How can a binder grip a surface that mixes oily side chains and proline rings with negatively charged groups? It has to shield the nonpolar parts from water without burying charges or backbone groups that have no partner. A site of this kind, built largely from strands and loops, lies on a DUF3846 domain-containing protein from Desulfosporosinus. The binder here is a nanobody.

Target sequence: MVKWITVLLVEPGKTPDIRQMPNNLKAFELTVGGYPEIVESIRPGCFIFYNGVQPLPQKSLSRADFEGTFIILRVDPPELVSLTQEDIDILSQAYQ

Starting nanobody: EVQLVESGGGLVQPGRSLTLSCAASGFTLSYGLVGWYRQAPGKQRELVAAILRRIRYLADSVKGRFTISRDNAKNSIYLQMNSLRPEDTALYYCAAAELTEPSETYWGQGTQVTVSS

Folding the sequences together gives this model.
């Protein structure tokens, strides 16, 4: 069964986009443009998935720390899950 | 078929240490979300620690005392438990999410940790 989750898509030069996507690494890889690497976001429980060919981002986690498209989603181990509405509100404002 | 086999549990005195191991077959742990959970009698199962790629997560109740690590060559994850307390007594499970389509979650049988005088 394909599980779809709500993520925040942040593309260079665009406002953050609320997106539904399949809950799997291949979908994430296609979206960020390469094999994903992960760092903690500014919001506890939410993580940034980005193209792993770039160096580790600096501590500010600003848009400028990422060389391309990244996505933000919630991790509730052992699962990757949808952002909550509160997550969306906070993260969208932070990356607008 | 995916199998997760925990080991390393036992009876220890408070303040002592244990290392739990989880060995996987049929699944490459470095490509998944893998974690340790525990369930004490009469309580709900709770997340203790998890690892995804280079990110390590630890529950607040164990921060500073436990660490999680992964050995890719052995396809295993470890939970190092230091400064054990009686409230750490529980059945400890390894769990892994296979992040493919469809996504599946697998659980081990568990290993008992008992901390008492």
């Amino acid at each position: 069964m394909v599980k779809w989750i709500t993520v925040l898509l942040v593309e260079p030069g665009k406002t953050p986009d609320i997106r539904q996507m399949p809950n799997n690494l291949k979908a994430f890889e296609l979206t960020v443009g390469g094999y994903p690497e992960i760092v903690e976001s500014i919001r506890p429980g939410c993580f940034i998935f980005y193209n792993g060919v770039q160096p580790l981002p600096q501590k500010s986690l600003s848009r400028a720390d990422f060389e391309g498209t990244f996505i933000i989603l919630r991790v509730d181990p052992p699962e990757l899950v949808s952002l909550t509405q509160e997550d969306i509100d906070i993260l969208s404002q932070a990356y607008q | 078929e995916v199998q997760l086999v925990e080991s390393g549990g036992g009876l220890v005195q408070p303040g002592r240490s244990l290392t739990l191991s989880c060995a996987a077959s049929g699944f490459t742990l470095s490509y998944g979300l893998v974690g340790w959970y525990r369930q004490a009698p009469g309580k709900q199962r709770e997340l203790v620690a998890a690892i995804l790629r280079r990110i390590r997560y630890l529950a607040d109740s164990v921060k500073g005392r436990f660490t999680i690590s992964r050995d890719n060559a052995k396809n295993s994850i470890y939970l190092q438990m230091n400064s054990l307390r009686p409230e750490d007594t529980a059945l400890y499970y390894c769990a892994a999410a296979e992040l493919t389509e469809p996504s599946e979650t697998y659980w081990g049988q568990g290993t008992q940790v008992t901390v008492s005088s």

All structures and binding outcomes below come from computational prediction, not from measurement. Residues are numbered sequentially along each chain, with no antibody scheme, and CDR1, CDR2 and CDR3 are the binder's variable loops. Each candidate is made from, and compared with, the best design so far. Initially that is the starting nanobody, which has no reliable placement on the target, so its contacts are unknown.

Problem: Explain how the binder substitutions Ile55Pro in CDR2 and Leu99Gly in CDR3 change binding.

Solution: They leave predicted binding about as it is and are not kept. Pro55 finds no steady partner, while Gly99 forms a backbone-to-backbone hydrogen bond with target Leu25, a bond that needs no particular side chain.

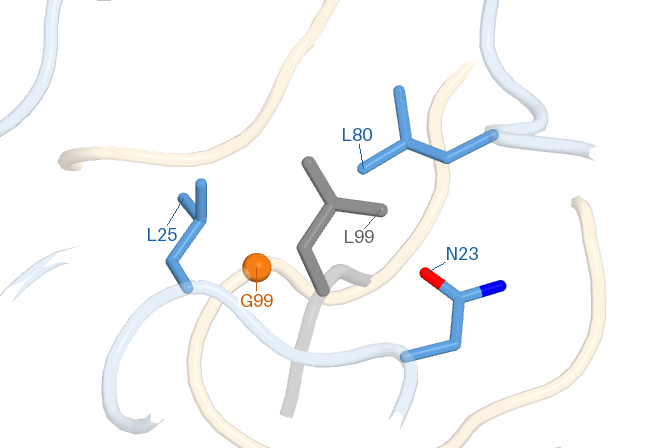
Leu99Gly is shown with the old side chain gray, the new residue orange, and target Asn23, Leu25 and Leu80 blue. Dashes in these pictures mark polar contacts in a single prediction; the description keeps to bonds found in a majority of the models.

Problem: What's the likely effect of Arg53Leu, which removes a positive charge from CDR2?

Solution: Likely no real change in predicted binding, so the starting design stays. The binder's position remains uncertain, leaving no contacts to interpret.

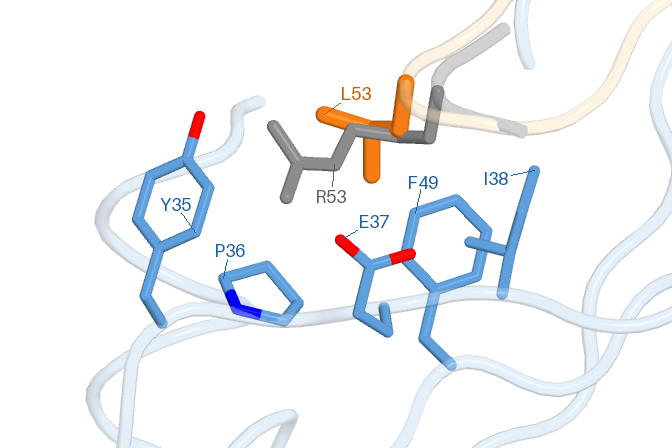
Arg53Leu is shown with target Tyr35, Glu37 and Ile38.

Problem: Good or bad for binding: Arg53Leu together with Glu101Gly in CDR3?

Solution: Neither good nor bad in the prediction, and the pair is dropped. Leu53 rests against target Tyr35 and Ile38, and Gly101 grazes target Asn24. Nonpolar neighbours suit leucine, but these contacts bring no evident gain.

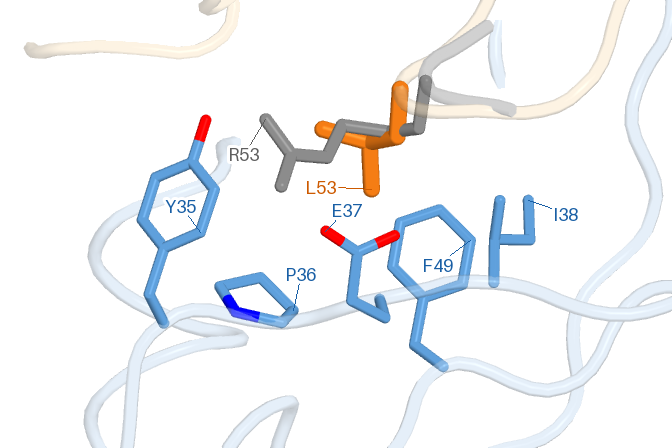
Arg53Leu appears with target Tyr35, Ile38 and Phe49.

Problem: Explain briefly how Leu52Asn, in CDR2, changes binding.

Solution: It erodes predicted binding and is discarded. No dependable arrangement emerges, though a polar amide may be a poor replacement where a nonpolar side chain is useful.

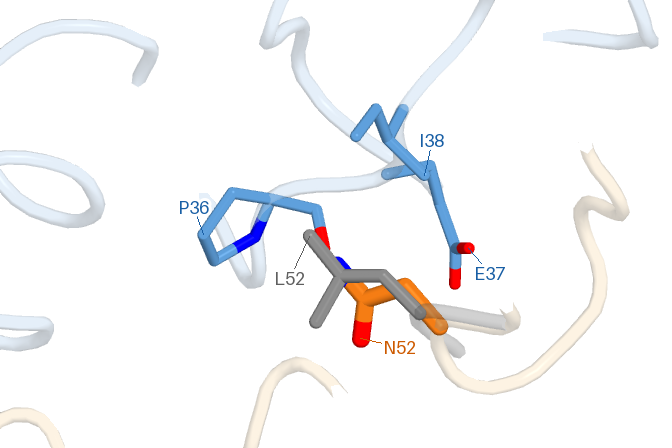
Leu52Asn is shown with target Pro36, Glu37 and Ile38, with the old binder overlaid on the new pose.

Problem: What's the likely effect of Tyr31Asn, which trades an aromatic ring in CDR1 for a small amide?

Solution: Likely no real change in computed binding, and Tyr31 stays. This candidate cannot be placed well enough to say what asparagine touches.

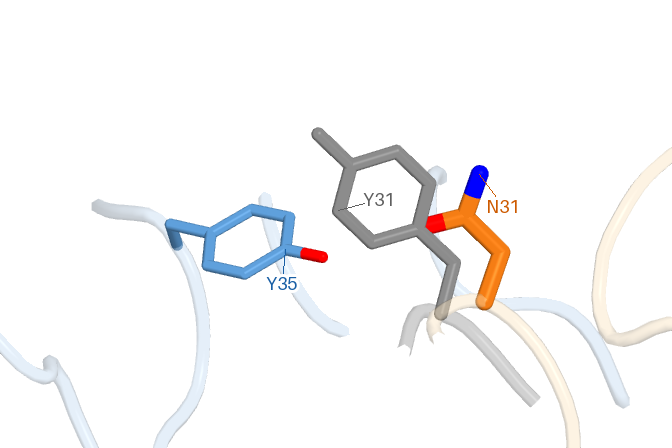
Tyr31Asn is shown with target Tyr35.

Problem: Good or bad for binding: Arg54Phe in CDR2 with Ala97Val in CDR3?

Solution: Bad, by prediction, so neither is kept. The contacts are uncertain. Losing a positive charge may matter against an acidic site, but the effect of the bulkier valine cannot be separated out.

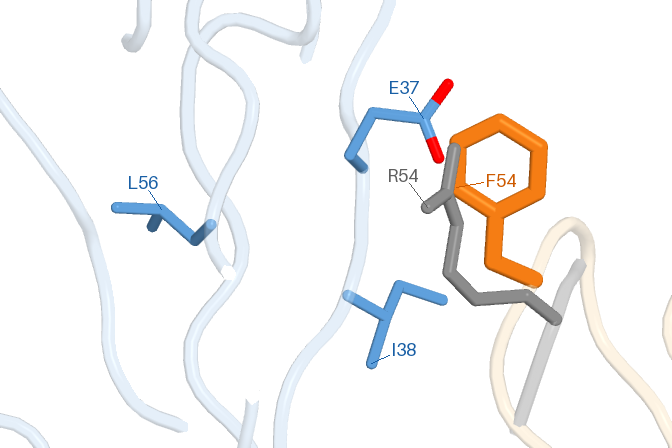
Arg54Phe appears with target Glu37, Ile38 and Leu56.

Problem: Explain how Ala96Thr and Thr105Trp, both in CDR3, change binding.

Solution: They erode modelled binding and are set aside. Both add bulk, but without a trustworthy placement, crowding is only a guess.

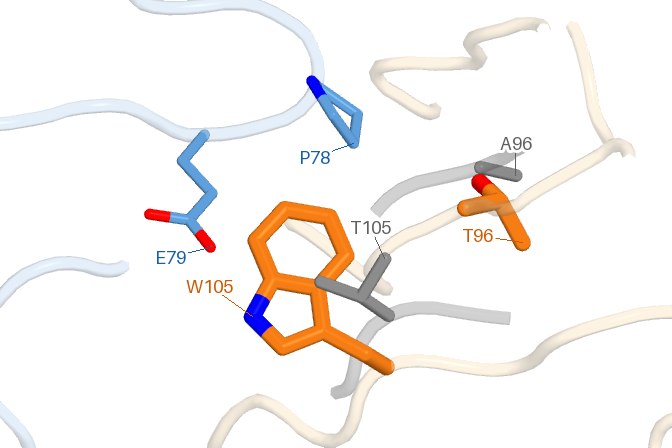
Thr105Trp and Ala96Thr are shown with target Pro78 and Glu79.

Problem: What's the likely effect of Tyr31Asp in CDR1 combined with Glu101Gly in CDR3?

Solution: Likely no real change in predicted binding, and the starting design remains the best so far. Asp31 hydrogen-bonds to target Tyr35, while Gly101 brushes target Asn24. This candidate does not reveal what either substitution does alone.

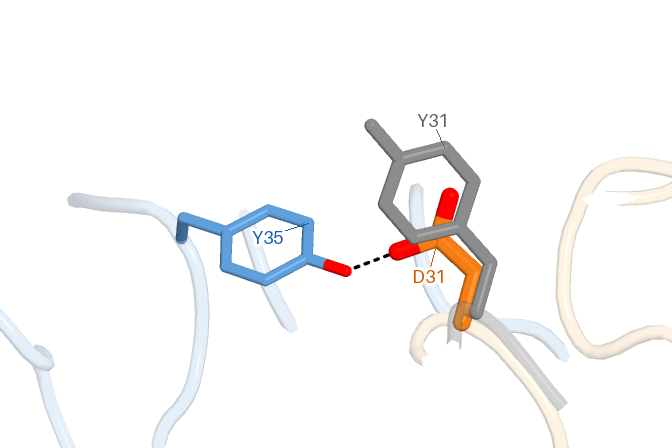
Tyr31Asp is shown with target Tyr35.

Problem: Good or bad for binding: Leu33Arg in CDR1 with Ala97Tyr in CDR3?

Solution: Bad in the prediction, and both are dropped. No contacts can be assigned. Each new side chain is larger and carries a polar group, so either might fit poorly.

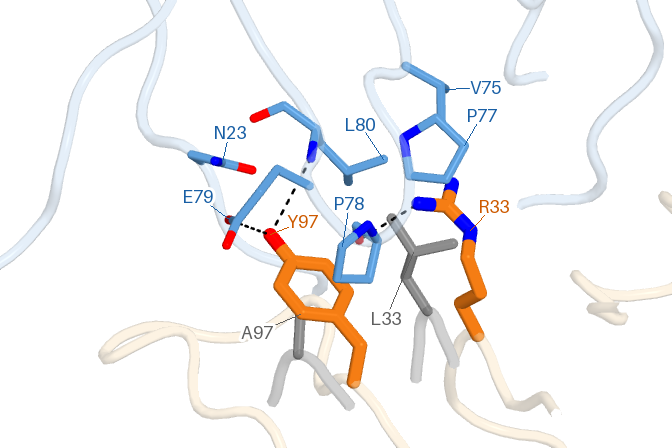
Leu33Arg and Ala97Tyr appear with target Val75, Pro77, Pro78 and Glu79.

Problem: Explain briefly how the CDR3 substitutions Leu99Phe and Glu101Asp change binding.

Solution: They erode computed binding and go no further. One adds a ring and the other shortens an acidic side chain, but the complex is too uncertain to show which matters.

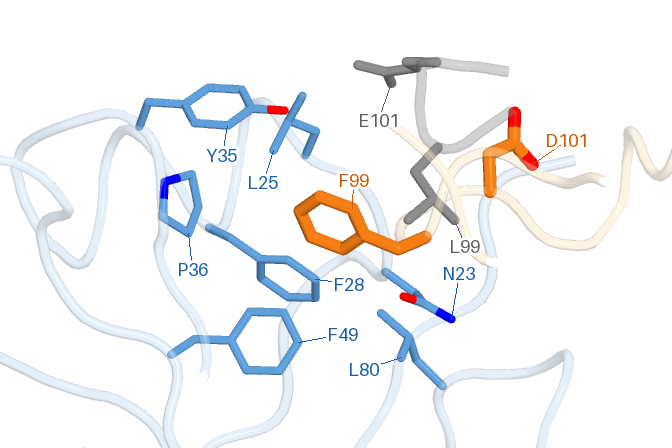
Leu99Phe and Glu101Asp are shown with target Leu25, Phe28 and Leu80, with the old binder overlaid on the new pose.

Problem: What's the likely effect of Arg53Tyr in CDR2 with Leu99Val in CDR3?

Solution: Likely a loss in predicted binding, so the pair is rejected. The binder settles into no clear position, and contacts cannot explain the result.

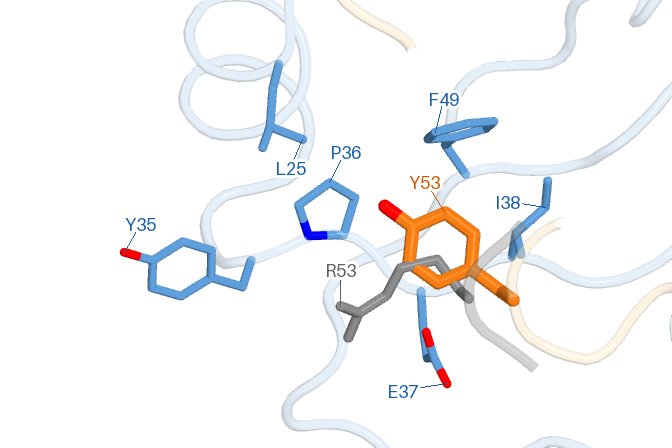
Arg53Tyr appears with target Tyr35, Pro36 and Glu37.

Problem: Good or bad for binding: Arg53Lys and Leu99Ile, at those same binder positions?

Solution: Bad, as modelled, and neither is retained. Charge and nonpolar character are preserved, so shape may matter at one or both positions, though no reliable contacts confirm this.

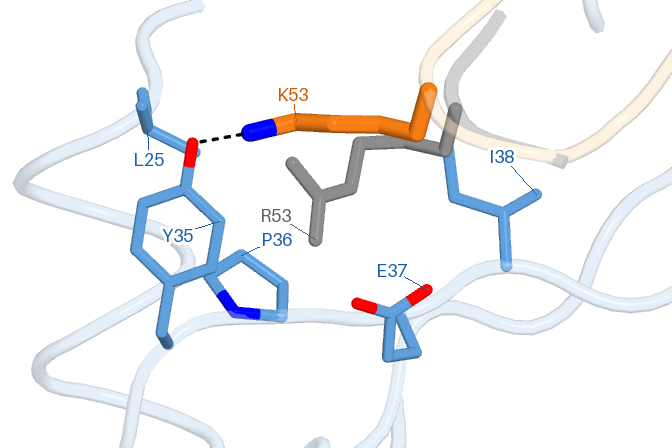
Arg53Lys appears with target Tyr35, Pro36 and Glu37.

Problem: Explain how Glu101Asn, which removes a negative charge from CDR3, changes binding.

Solution: It erodes predicted binding, and Glu101 stays. The placement is too doubtful to supply a reason. Removing an acid from the binder need not help against an acidic site.

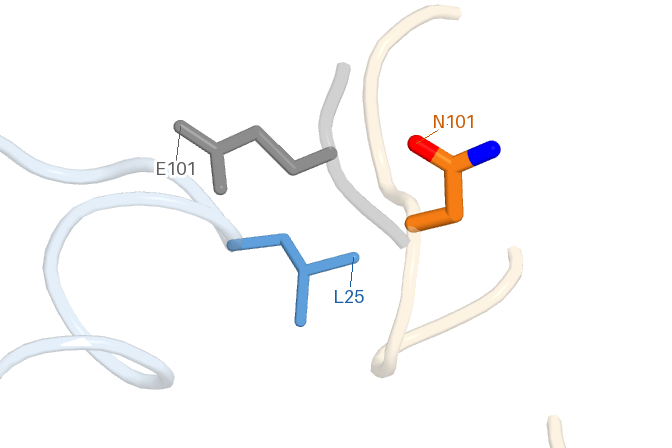
Glu101Asn is shown with target Leu25, with the old binder overlaid on the new pose.

Problem: What's the likely effect of Ile55Leu in CDR2 with Pro102Asp in CDR3?

Solution: Likely a gain in predicted binding, and this candidate becomes the best design so far. Leu55 nestles against target Ile38 and Phe47, while Asp102 only skims target Met1. Leucine's branching may suit this nonpolar strand surface, or removing proline may let CDR3 take a more suitable shape. Neither substitution can take the credit alone, and both are carried forward.

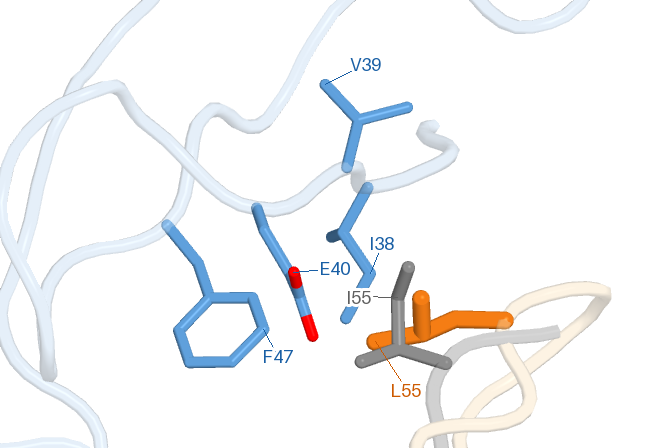
Ile55Leu is shown with target Ile38, Val39, Glu40 and Phe47.

Problem: In the best design so far, Tyr31 of CDR1 makes only glancing contact with target Leu25 and Tyr35. Good or bad for binding: Tyr31Asp?

Solution: Good, with a large predicted gain, and the substitution joins Leu55 and Asp102 in the best design so far. Asp31 hydrogen-bonds to target Tyr35. A carboxylate is a good acceptor for a tyrosine hydroxyl, so a directed bond plausibly replaces a ring that contributes little.

The benefit seems to depend on context. In the starting design, asparagine here makes no real difference, and neither does aspartate paired with Glu101Gly, despite the same hydrogen bond. Perhaps the bond pays off only once the rest of the binder is seated, or perhaps Glu101Gly offsets it.

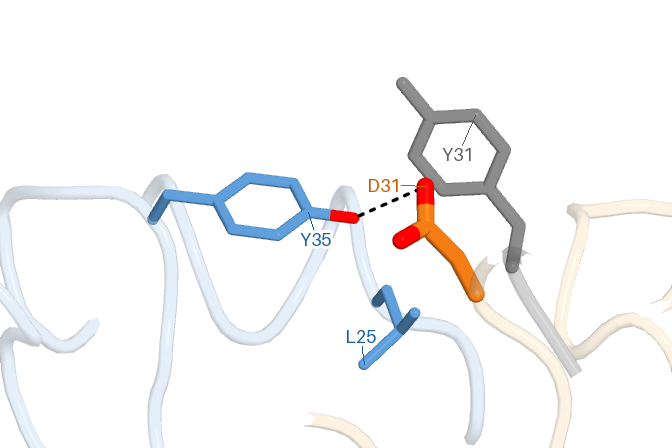
Tyr31Asp is shown with target Leu25 and Tyr35.

Problem: Leu33 of CDR1 lies against target Val75, Pro77, Pro78 and Glu79. Explain briefly how Leu33Phe changes binding.

Solution: It sharply erodes predicted binding, so Leu33 stays. Phe33 keeps those neighbours and also reaches target Leu80, while binder Glu101 gains contact with target Val2. However, binder Tyr37 loses its hydrogen bond to the backbone of target Pro77. Binder Leu52 also parts from target Ile38, and binder Ala97 from target Pro78. The larger, rigid ring probably shifts the binder, gaining local contact at the cost of the wider fit.

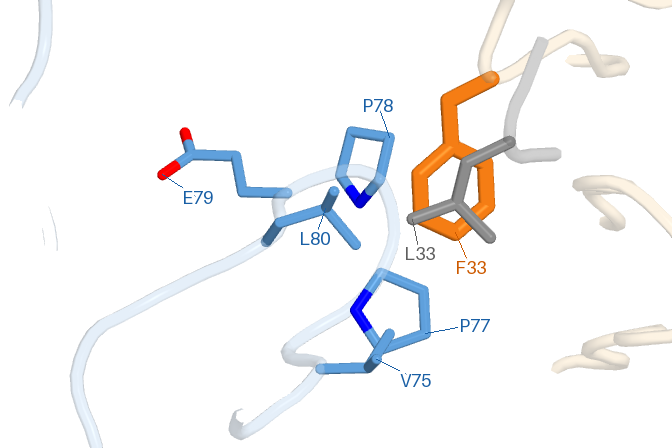
Leu33Phe appears with target Val75, Pro77, Pro78, Glu79 and Leu80.

Problem: Arg53 of CDR2 rests on target Tyr35 and Glu37 and hydrogen-bonds to the backbone of target Pro36. What's the likely effect of Arg53Leu in this setting?

Solution: Likely a large loss in predicted binding, and Arg53 is kept. Leu53 touches target Tyr35, Glu37 and Ile38, but the bond to Pro36 disappears, and binder Tyr57 loses contact with target Glu40. New contacts elsewhere do not compensate: binder Tyr37 meets target Pro78, binder Ala50 meets target Pro77, and binder Thr105 hydrogen-bonds to target Glu79.

Arginine probably anchors CDR2 by donating a hydrogen bond that leucine's side chain cannot. The same substitution may be neutral in the starting design because there is no settled interface to disturb.

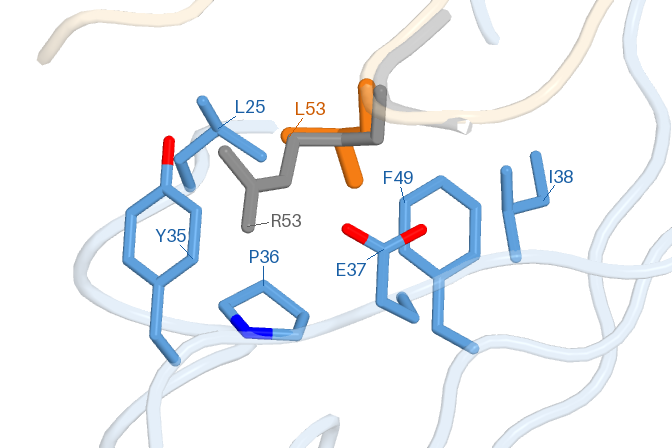
Arg53Leu is shown with target Tyr35, Pro36, Glu37 and Ile38.

The best design overall carries Tyr31Asp, Ile55Leu and Pro102Asp. It is predicted to bind far better than the starting nanobody, although confidence in its modelled interface is only moderate.

Final nanobody: EVQLVESGGGLVQPGRSLTLSCAASGFTLSDGLVGWYRQAPGKQRELVAAILRRLRYLADSVKGRFTISRDNAKNSIYLQMNSLRPEDTALYYCAAAELTEDSETYWGQGTQVTVSS

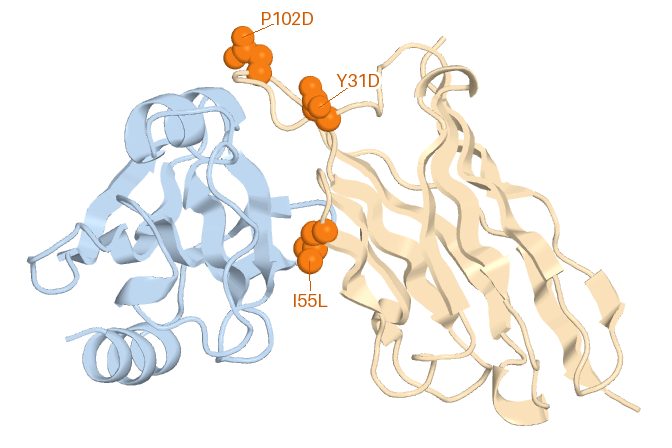
The whole final complex shows the target in pale blue and the binder in pale orange, with side chains that differ from the start as orange spheres.

The predictions favor a binder that combines closely fitted nonpolar side chains with well-placed polar ones. Along the target's strands, this means leucines in CDR2: binder Leu52 covers target Ile38 and Phe49, and binder Leu55 covers target Ile38 and Phe47. Beside them, long, positive hydrogen-bond donors are favored. Binder Arg53 reaches the backbone of target Pro36, while binder Arg54 forms a salt bridge with target Glu37 and also bonds to it through its own backbone. Binder Tyr57 lies against target Glu40. In CDR1, a short acceptor, Asp31, pairs with target Tyr35 and is the only substitution with a predicted gain shown in isolation.

Around target Pro77 and Pro78, the predictions favor a snug cradle of binder Leu33, Ala95, Ala97 and Thr105, joined by framework Tyr37, Leu47 and Trp107. Binder Leu99 adds nonpolar contact with target Leu25 and Leu80 and a backbone hydrogen bond to the former. Many of these roles rest on the modelled structure and are not tested individually.

In the binder, the predictions argue against an aromatic ring at position 33, a polar amide at 52, asparagine at 101, and giving up Arg53 once the interface has formed. Enlarging Ala97 and replacing Arg54 or Leu99 also look unpromising, though that evidence comes only from paired substitutions. Extra contact is not favored when it costs a hydrogen bond to the target's backbone.